User: What is the target?

Reply: It is an SIS domain-containing protein from Klebsiella pneumoniae, possibly just one domain of it.

User: Here are the starting sequences.

Target: SLERLYLVGSGDSYAIALMVEEYLNRCGTIQCRAVQSLAFLGIPVERFSATSLVVVISASGRPSPVLDALAHALTTKASVVGMTNSPGSPFANLSSHMLFTL

Minibinder, 85 residues: MRRKGYNHSMIQRLKARLQAKKAQIKKSRGSSDNDDVYFILTLIKAFLQPFSEFKAEAAKTGDDDDEDAEEALKDAFFEVMEEVL

Structure prediction before any mutation:
Amino acid sequence: SLERLYLVGSGDSYAIALMVEEYLNRCGTIQCRAVQSLAFLGIPVERFSATSLVVVISASGRPSPVLDALAHALTTKASVVGMTNSPGSPFANLSSHMLFTL
Amino acid sequence: MRRKGYNHSMIQRLKARLQAKKAQIKKSRGSSDNDDVYFILTLIKAFLQPFSEFKAEAAKTGDDDDEDAEEALKDAFFEVMEEVL
Repeated sequence: SLERLYLVGSGDSYAIALMVEEYLNRCGTIQCRAVQSLAFLGIPVERFSATSLVVVISASGRPSPVLDALAHALTTKASVVGMTNSPGSPFANLSSHMLFTL
Repeated sequence: MRRKGYNHSMIQRLKARLQAKKAQIKKSRGSSDNDDVYFILTLIKAFLQPFSEFKAEAAKTGDDDDEDAEEALKDAFFEVMEEVL
């Protein structure tokens, strides 16, 4: 019963988010938005519900805007998953729902 | 030598890595419970590392035009993943 998906990232991670967004929109059953990390900070908490999923993607785990985006997502009612290549990074340490892509 | 875009061997290595992940991605669609979330995460995971490796290789060879790299990755991604749709 997932209704909305946000894919959040910067730089290369945003490029990946855009490709996945295009693919999932072709699949046709979930509304997916790829969002730059900085732009994500501007989405009000009230926009999110229990049927929202936010996946925050930071390959390196180091850029500040992505850390801020993950922190913002964690204040909402959405389910939140972080994805990174870098265990032990500040990004990886912010959330217990972290997937490593090693 | 300075070249626009990416050589065919780099693109073929990317495709091979995506092909190797394809069965895992297909299996993620086969489960009926929480299938959409697991599928989405599996898809993103399968792409992150090959993308990072492709960009690192392109930077080493001086083929670091981000727009061309992103277009090549998108083309390879859709070519490999067409069957999963």

Where is the site?

Reply: It spans a helical stretch of the target, from Asp12 to Arg26, and neighbouring strands carrying Leu5, Val55, Ile57 and Met83. The binder approaches with its second and third helices. All structures and changes in binding here are predictions, not measurements.

User: Each candidate is compared with the parent sequence, the best design so far. Does the binder with Q49E and K55Q hold the target less or more avidly?

Reply: About equally avidly, by prediction, so the parent stays. Binder Lys55 forms a salt bridge with target Asp12, and Gln55 replaces it with a hydrogen bond, which may be compensation enough. Position 49 only grazes the target's end, at Thr101 before and Leu102 after.

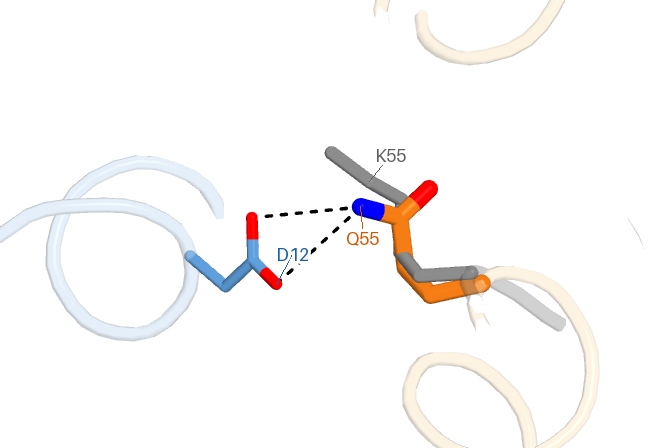
K55Q beside target Asp12, with the old side chain gray, the new one orange and target residues blue. Here and below, any dashes link polar atoms that lie close in one sampled model; only those that persist from model to model count as bonds in the text.

User: Assess whether F47E with L73I is likely to gain or lose affinity.

Reply: Likely to lose a great deal. Binder Phe47 lies against target Ile16 and Met19, and binder Leu73 also meets Met19. The candidate has no reliable placement. Burying a carboxylate in this greasy patch is plausibly costly, though the two substitutions cannot be separated.

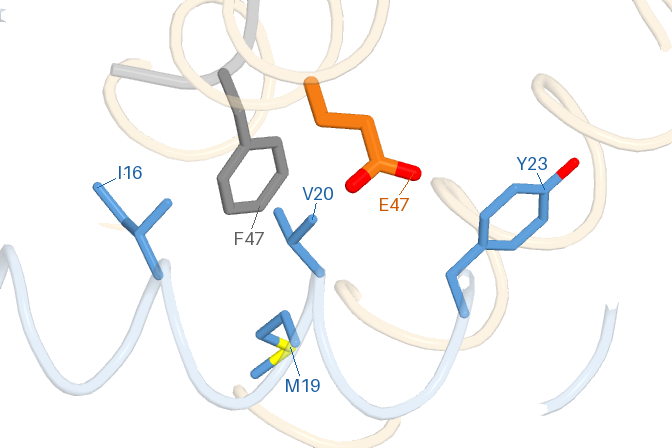
F47E with target Ile16, Met19, Val20 and Tyr23.

User: Weaker or stronger: the binder with V37Y and F51H?

Reply: Neither, in the prediction. Binder Tyr37 keeps valine's contact with target Leu53 and also reaches Ser79 and Val81. Binder His51 retains target Ile16 and Met19 but gives up phenylalanine's contacts with Asp12 and Ala15. Gain and loss may cancel, or both may be minor.

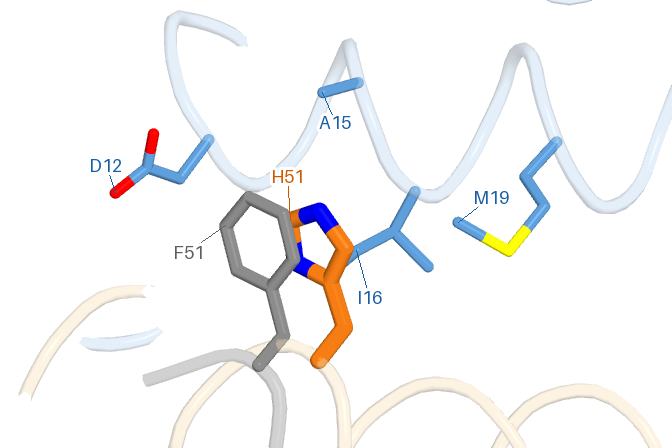
F51H with target Asp12, Ala15, Ile16 and Met19.

User: What do F47Y and L73K do to the strength of the complex?

Reply: They are predicted to weaken it greatly, leaving no trustworthy pose. The parent's Phe47 and Leu73 both cover target Met19. Bringing a hydroxyl and a charge to that nonpolar surface could explain the result, but the share of each is unknown.

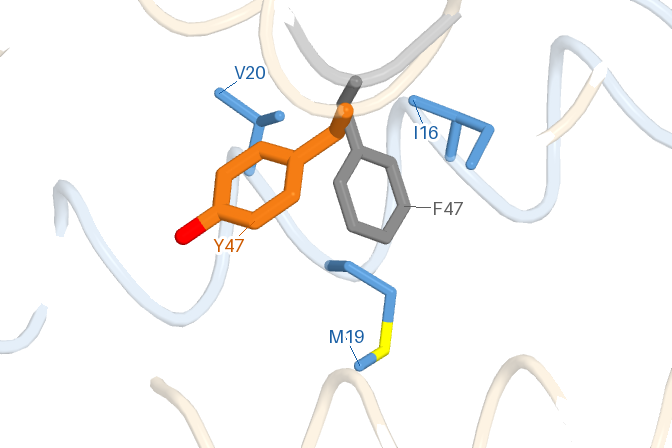
F47Y with target Ile16, Met19 and Val20.

User: Is binding less or more avid with Q49E and K55D?

Reply: Less avid, as modelled. Binder residue 49 still just brushes target Thr101, while Asp55 turns the salt bridge with target Asp12 into a meeting of like charges. Q49E was tolerated alongside Gln55, so the difference points to Asp55, probably through repulsion.

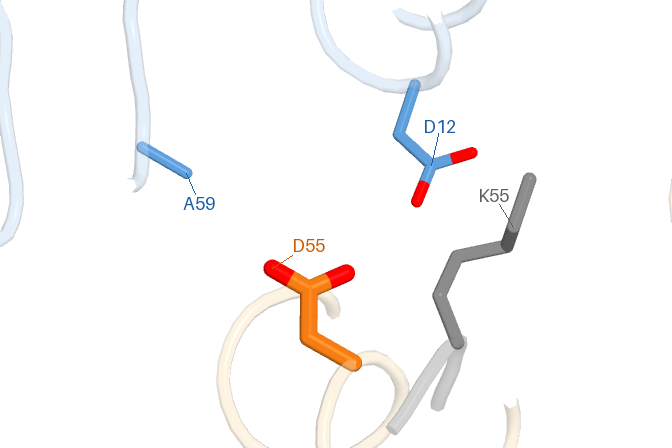
K55D near target Asp12 and Ala59, with the old binder laid onto the new pose.

User: Are I44K and F47M likely to gain or lose affinity?

Reply: Likely to lose it heavily. Binder Ile44 nestles among target Val20, Val55, Ile57 and Met83, with binder Phe47 nearby on Ile16 and Met19. No dependable complex emerges for the candidate. Lysine seems poorly suited to such a hydrophobic hollow, although Met47 may contribute.

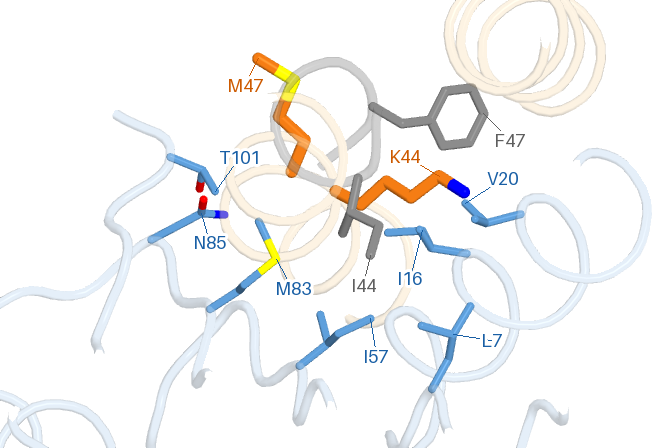
I44K and F47M, laid onto the earlier design's pose, near target Ile16, Val20, Ile57 and Met83.

User: Weaker or stronger with K45N and F77H?

Reply: Predicted weaker. Binder residue 45 moves from target Thr101 to Leu102, and residue 77 leaves target Tyr23 for Met19. The salt bridges from binder Lys55 to target Asp12 and binder Lys74 to target Glu22 also disappear. A new one between binder Glu82 and target Arg26 apparently cannot compensate.

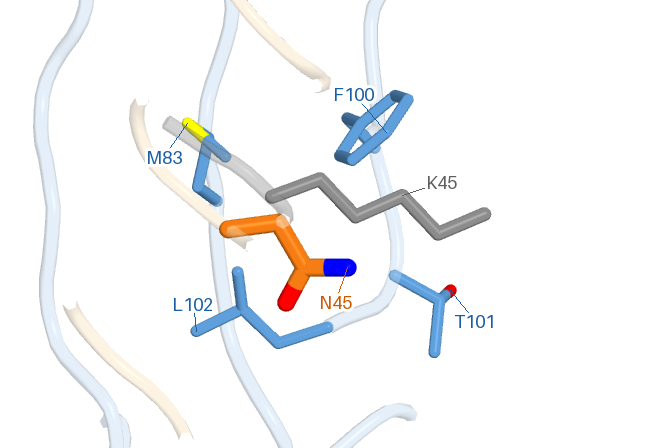
K45N with target Met83, Phe100, Thr101 and Leu102.

User: How do D64H and E71K affect the strength of the complex?

Reply: They strengthen it greatly in the prediction, and this candidate becomes the parent sequence. Neither binder position, 64 in a loop or 71 in the third helix, contacts the target consistently before or after. Elsewhere, binder Tyr38 and Leu41 gain target Phe100, and binder Ile44 trades Val20 for Ile16. Removing negative charge might help the binder's fold or its approach to target Asp12 and Glu22, but direct contacts do not explain the gain.

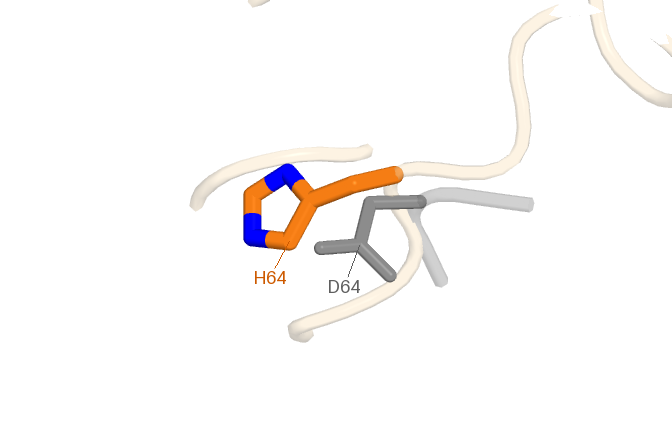
D64H, with the old binder laid onto the new pose and no target residue close enough to draw.

User: Does adding L43G and F51Y make binding less or more avid?

Reply: Far less avid, by prediction. Binder Gly43 loses leucine's contact with target Tyr23, while Tyr51 keeps phenylalanine's contacts with target Asp12, Ala15 and Ile16. Glycine removes a side chain and tends to loosen helices, making it a suspect, though it is not tested alone.

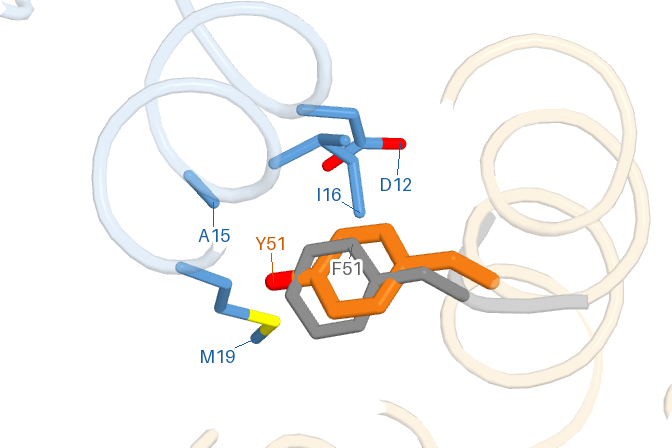
F51Y with target Asp12, Ala15, Ile16 and Met19.

User: Assess the likely effect of L48P with F51Y on affinity.

Reply: A loss is likely. Binder Leu48 touches target Asp12, Ile16 and Leu102, whereas Pro48 keeps only Ile16. Binder Tyr51 moves over to target Met19 as the pose shifts. Proline may distort the second helix here, but the tyrosine could also matter.

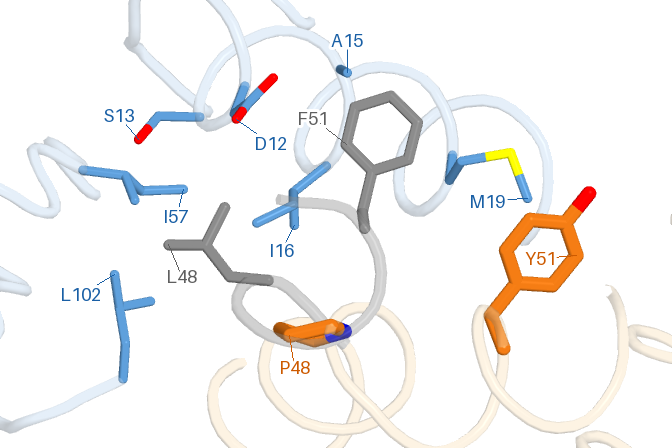
L48P and F51Y with target Asp12, Ala15, Ile16, Met19 and Leu102.

User: Weaker or stronger with D35E and L43Q?

Reply: Much weaker, as computed. Binder Asp35 sits against the target loop from Gly28 to Ile30 and hydrogen-bonds to Thr29, contacts that Glu35 loses. Binder Gln43 only skims target Tyr23, and binder Phe39 loses that ring too. Thinner nonpolar cover on Tyr23 is one possible cause.

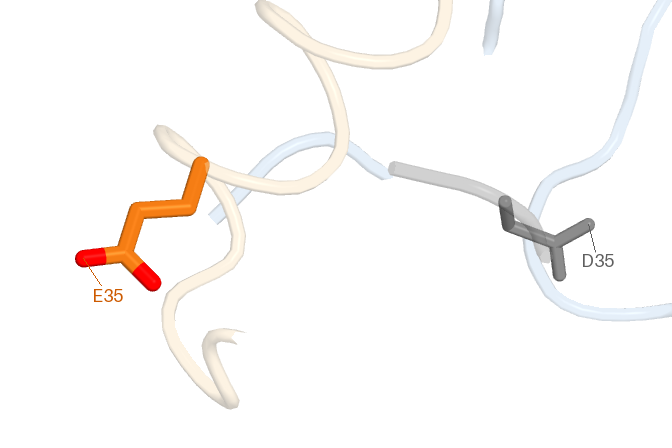
D35E, with the old binder laid onto the new pose and no target residue near enough to show.

User: What do K45L and E70D do to the complex?

Reply: They are expected to weaken it severely. Binder Lys45 lies along target Phe100 and Leu102 and hydrogen-bonds to the Thr101 backbone. Leucine's side chain cannot make that bond, and settles against Met83 and Leu99 to Thr101. Binder Glu70 rests on target Ala15 and Leu18, while the shorter Asp70 hardly reaches Ala15 and Met19. The pose shifts, suggesting that one or both original residues help position the binder.

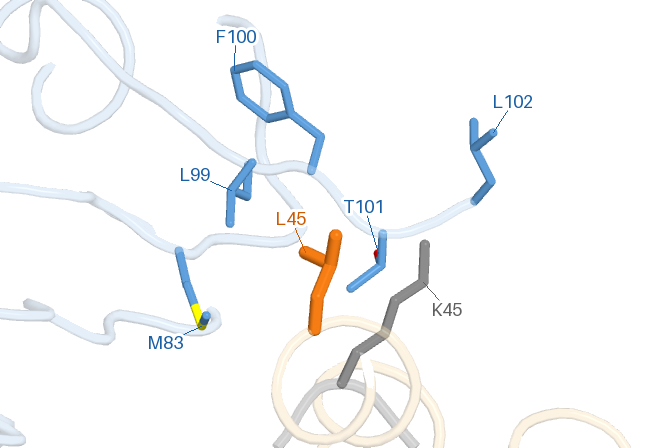
K45L with target Met83 and Leu99 to Leu102.

User: Less or more avid with N34M and L85V?

Reply: Less avid, in the model. Binder Asn34 hydrogen-bonds to target Tyr23 and the Cys27 backbone, while Met34 makes no lasting contact. Binder Val85 meets Tyr23 more fully than leucine does, so losing the polar loop contacts seems the likelier cause.

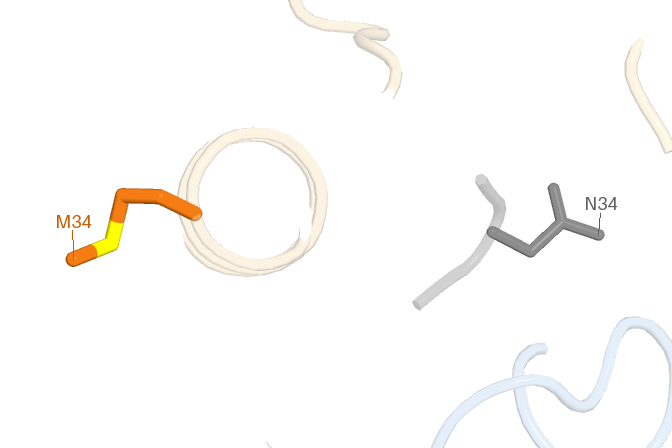
N34M, with the old binder laid onto the new pose and no target residue within drawing range.

User: Would R29Y and Y38E be likely to gain or lose affinity?

Reply: Likely to lose it. Binder Arg29 has only a glancing contact with target Tyr23, which Tyr29 drops. Binder Tyr38 leans on target Phe100, but Glu38 does not. Losing that aromatic pairing may matter more, though this remains an inference.

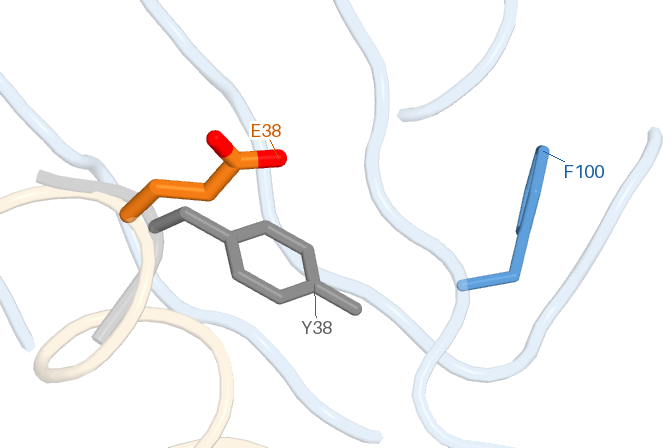
Y38E beside target Phe100.

User: Weaker or stronger with L48D and F78T?

Reply: Predicted far weaker, with a displaced pose. Binder Asp48 keeps target Leu102 but loses Asp12 and Ile16. Binder Thr78 gives up phenylalanine's whole footprint on target Glu22, Tyr23 and Arg26. Both substitutions replace hydrophobic bulk with a small polar group, so either could be responsible.

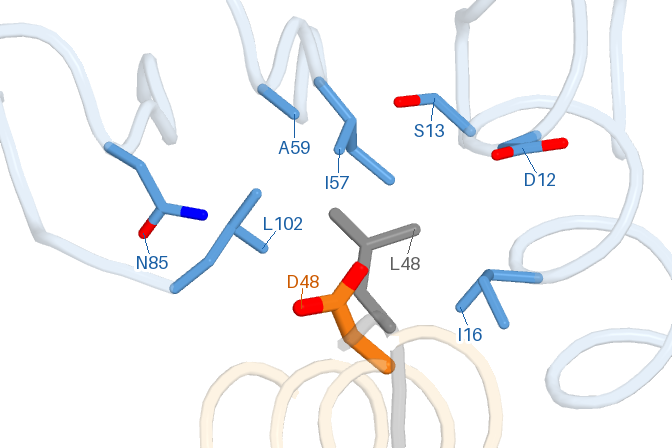
L48D with target Asp12, Ile16, Ile57 and Leu102.

User: What happens to the strength of the complex with D35S and L41M?

Reply: It falls, by prediction. Binder Ser35 loses the target loop around Thr29. Binder Met41 keeps leucine's contacts with target Val55, Met83 and Phe100 and adds Val81. However, binder Tyr38 and Lys45 let go of Phe100, and the hydrogen bond to target Thr101 vanishes, which may outweigh the added contact.

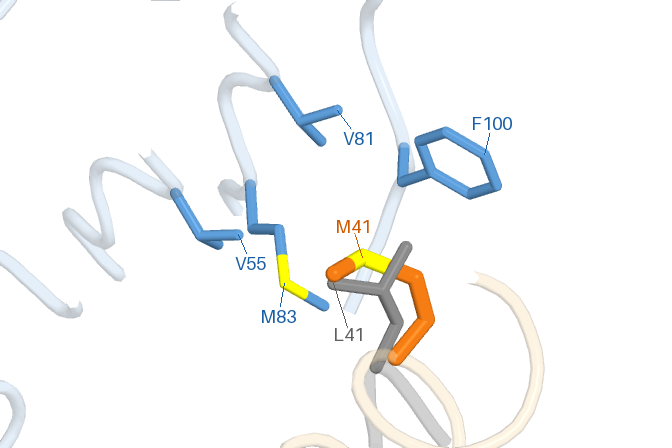
L41M with target Val55, Val81, Met83 and Phe100.

User: Is binding less or more avid with D35E and E70L?

Reply: About equally avid, as predicted. Binder Glu35 again loses the target loop, while Leu70 preserves glutamate's contacts with target Ala15 and Leu18. Unless Leu70 offsets a loss, the Asp35 contacts look dispensable, which casts more suspicion on L43Q in the earlier pairing.

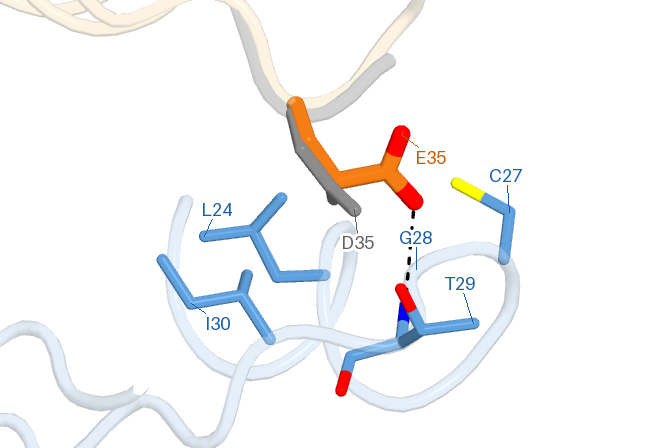
D35E with target Leu24 and Cys27 to Ile30.

User: Assess whether F47P with F78W is likely to gain or lose affinity.

Reply: Likely neither; affinity probably holds. Binder Pro47 keeps target Met19 and adds Ile16. Binder Trp78 retains target Glu22, Tyr23 and Arg26 and adds a hydrogen bond to Glu22. Proline usually strains a helix, so its nonpolar ring may fit unusually well here, or tryptophan may mask a cost.

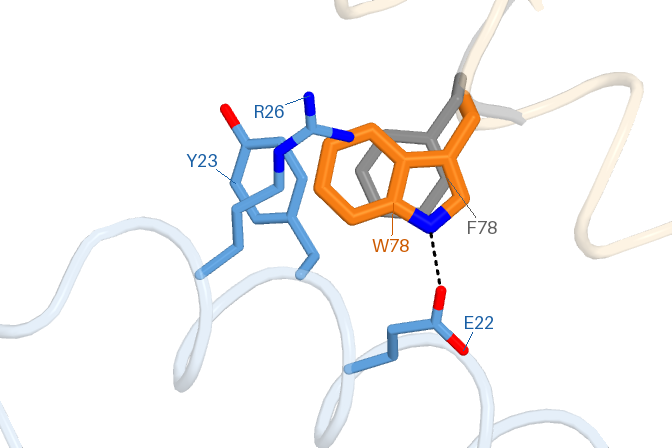
F78W with target Glu22, Tyr23 and Arg26.

User: Weaker or stronger with Q12E and L85I?

Reply: Predicted stronger, and this candidate becomes the parent sequence. Binder residue 12, in the first helix, stays clear of the target in both forms. Binder Ile85 rests against target Tyr23, which leucine only grazes. Binder Asn34 also gains a backbone hydrogen bond to Tyr23, and binder Lys74 settles against target Glu22. A snugger fit around Tyr23 is plausible, but neither substitution is isolated.

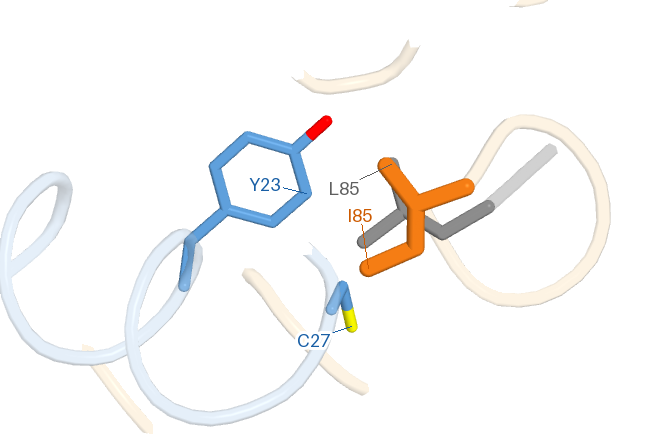
L85I with target Tyr23 and Cys27.

User: Which design is best overall?

Reply: That last one, carrying Q12E, D64H, E71K and L85I. Its predicted binding is far better than the starting design's, and its modelled interface is confident.

Final sequence: MRRKGYNHSMIERLKARLQAKKAQIKKSRGSSDNDDVYFILTLIKAFLQPFSEFKAEAAKTGDHDDEDAEKALKDAFFEVMEEVI

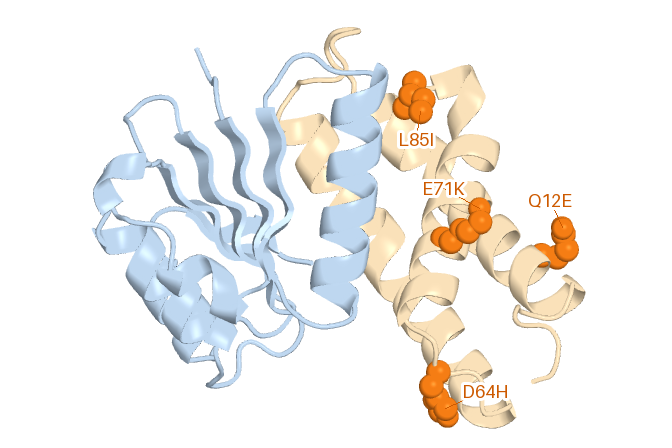
The final complex, with the target pale blue, the binder pale orange and side chains that differ from the start as orange spheres.

User: What does this target want from a binder?

Reply: The predictions favor a hydrophobic core, although paired substitutions leave most individual roles uncertain. Binder Leu41, Ile44 and Leu48 cover target Ile16, Val55, Ile57 and Met83. Binder Phe47, Leu73 and Phe77 cover target Met19, while Leu43, Phe77, Ile85 and a large aromatic at 78 surround target Tyr23.

At the edges, they favor binder Asn34 for hydrogen bonds, Tyr38 and Lys45 beside target Phe100, and lysine or glutamine at 55 facing target Asp12. Away from the interface, they favor keeping His64 and Lys71 together. Binder positions 35, 37, 51 and 70 accept some substitutions in particular pairings.

They argue against charged residues at binder positions 44, 47, 48 and 73, glycine or glutamine at 43, proline at 48, a small polar residue at 78, and aspartate at 55, next to the target's own negative charge.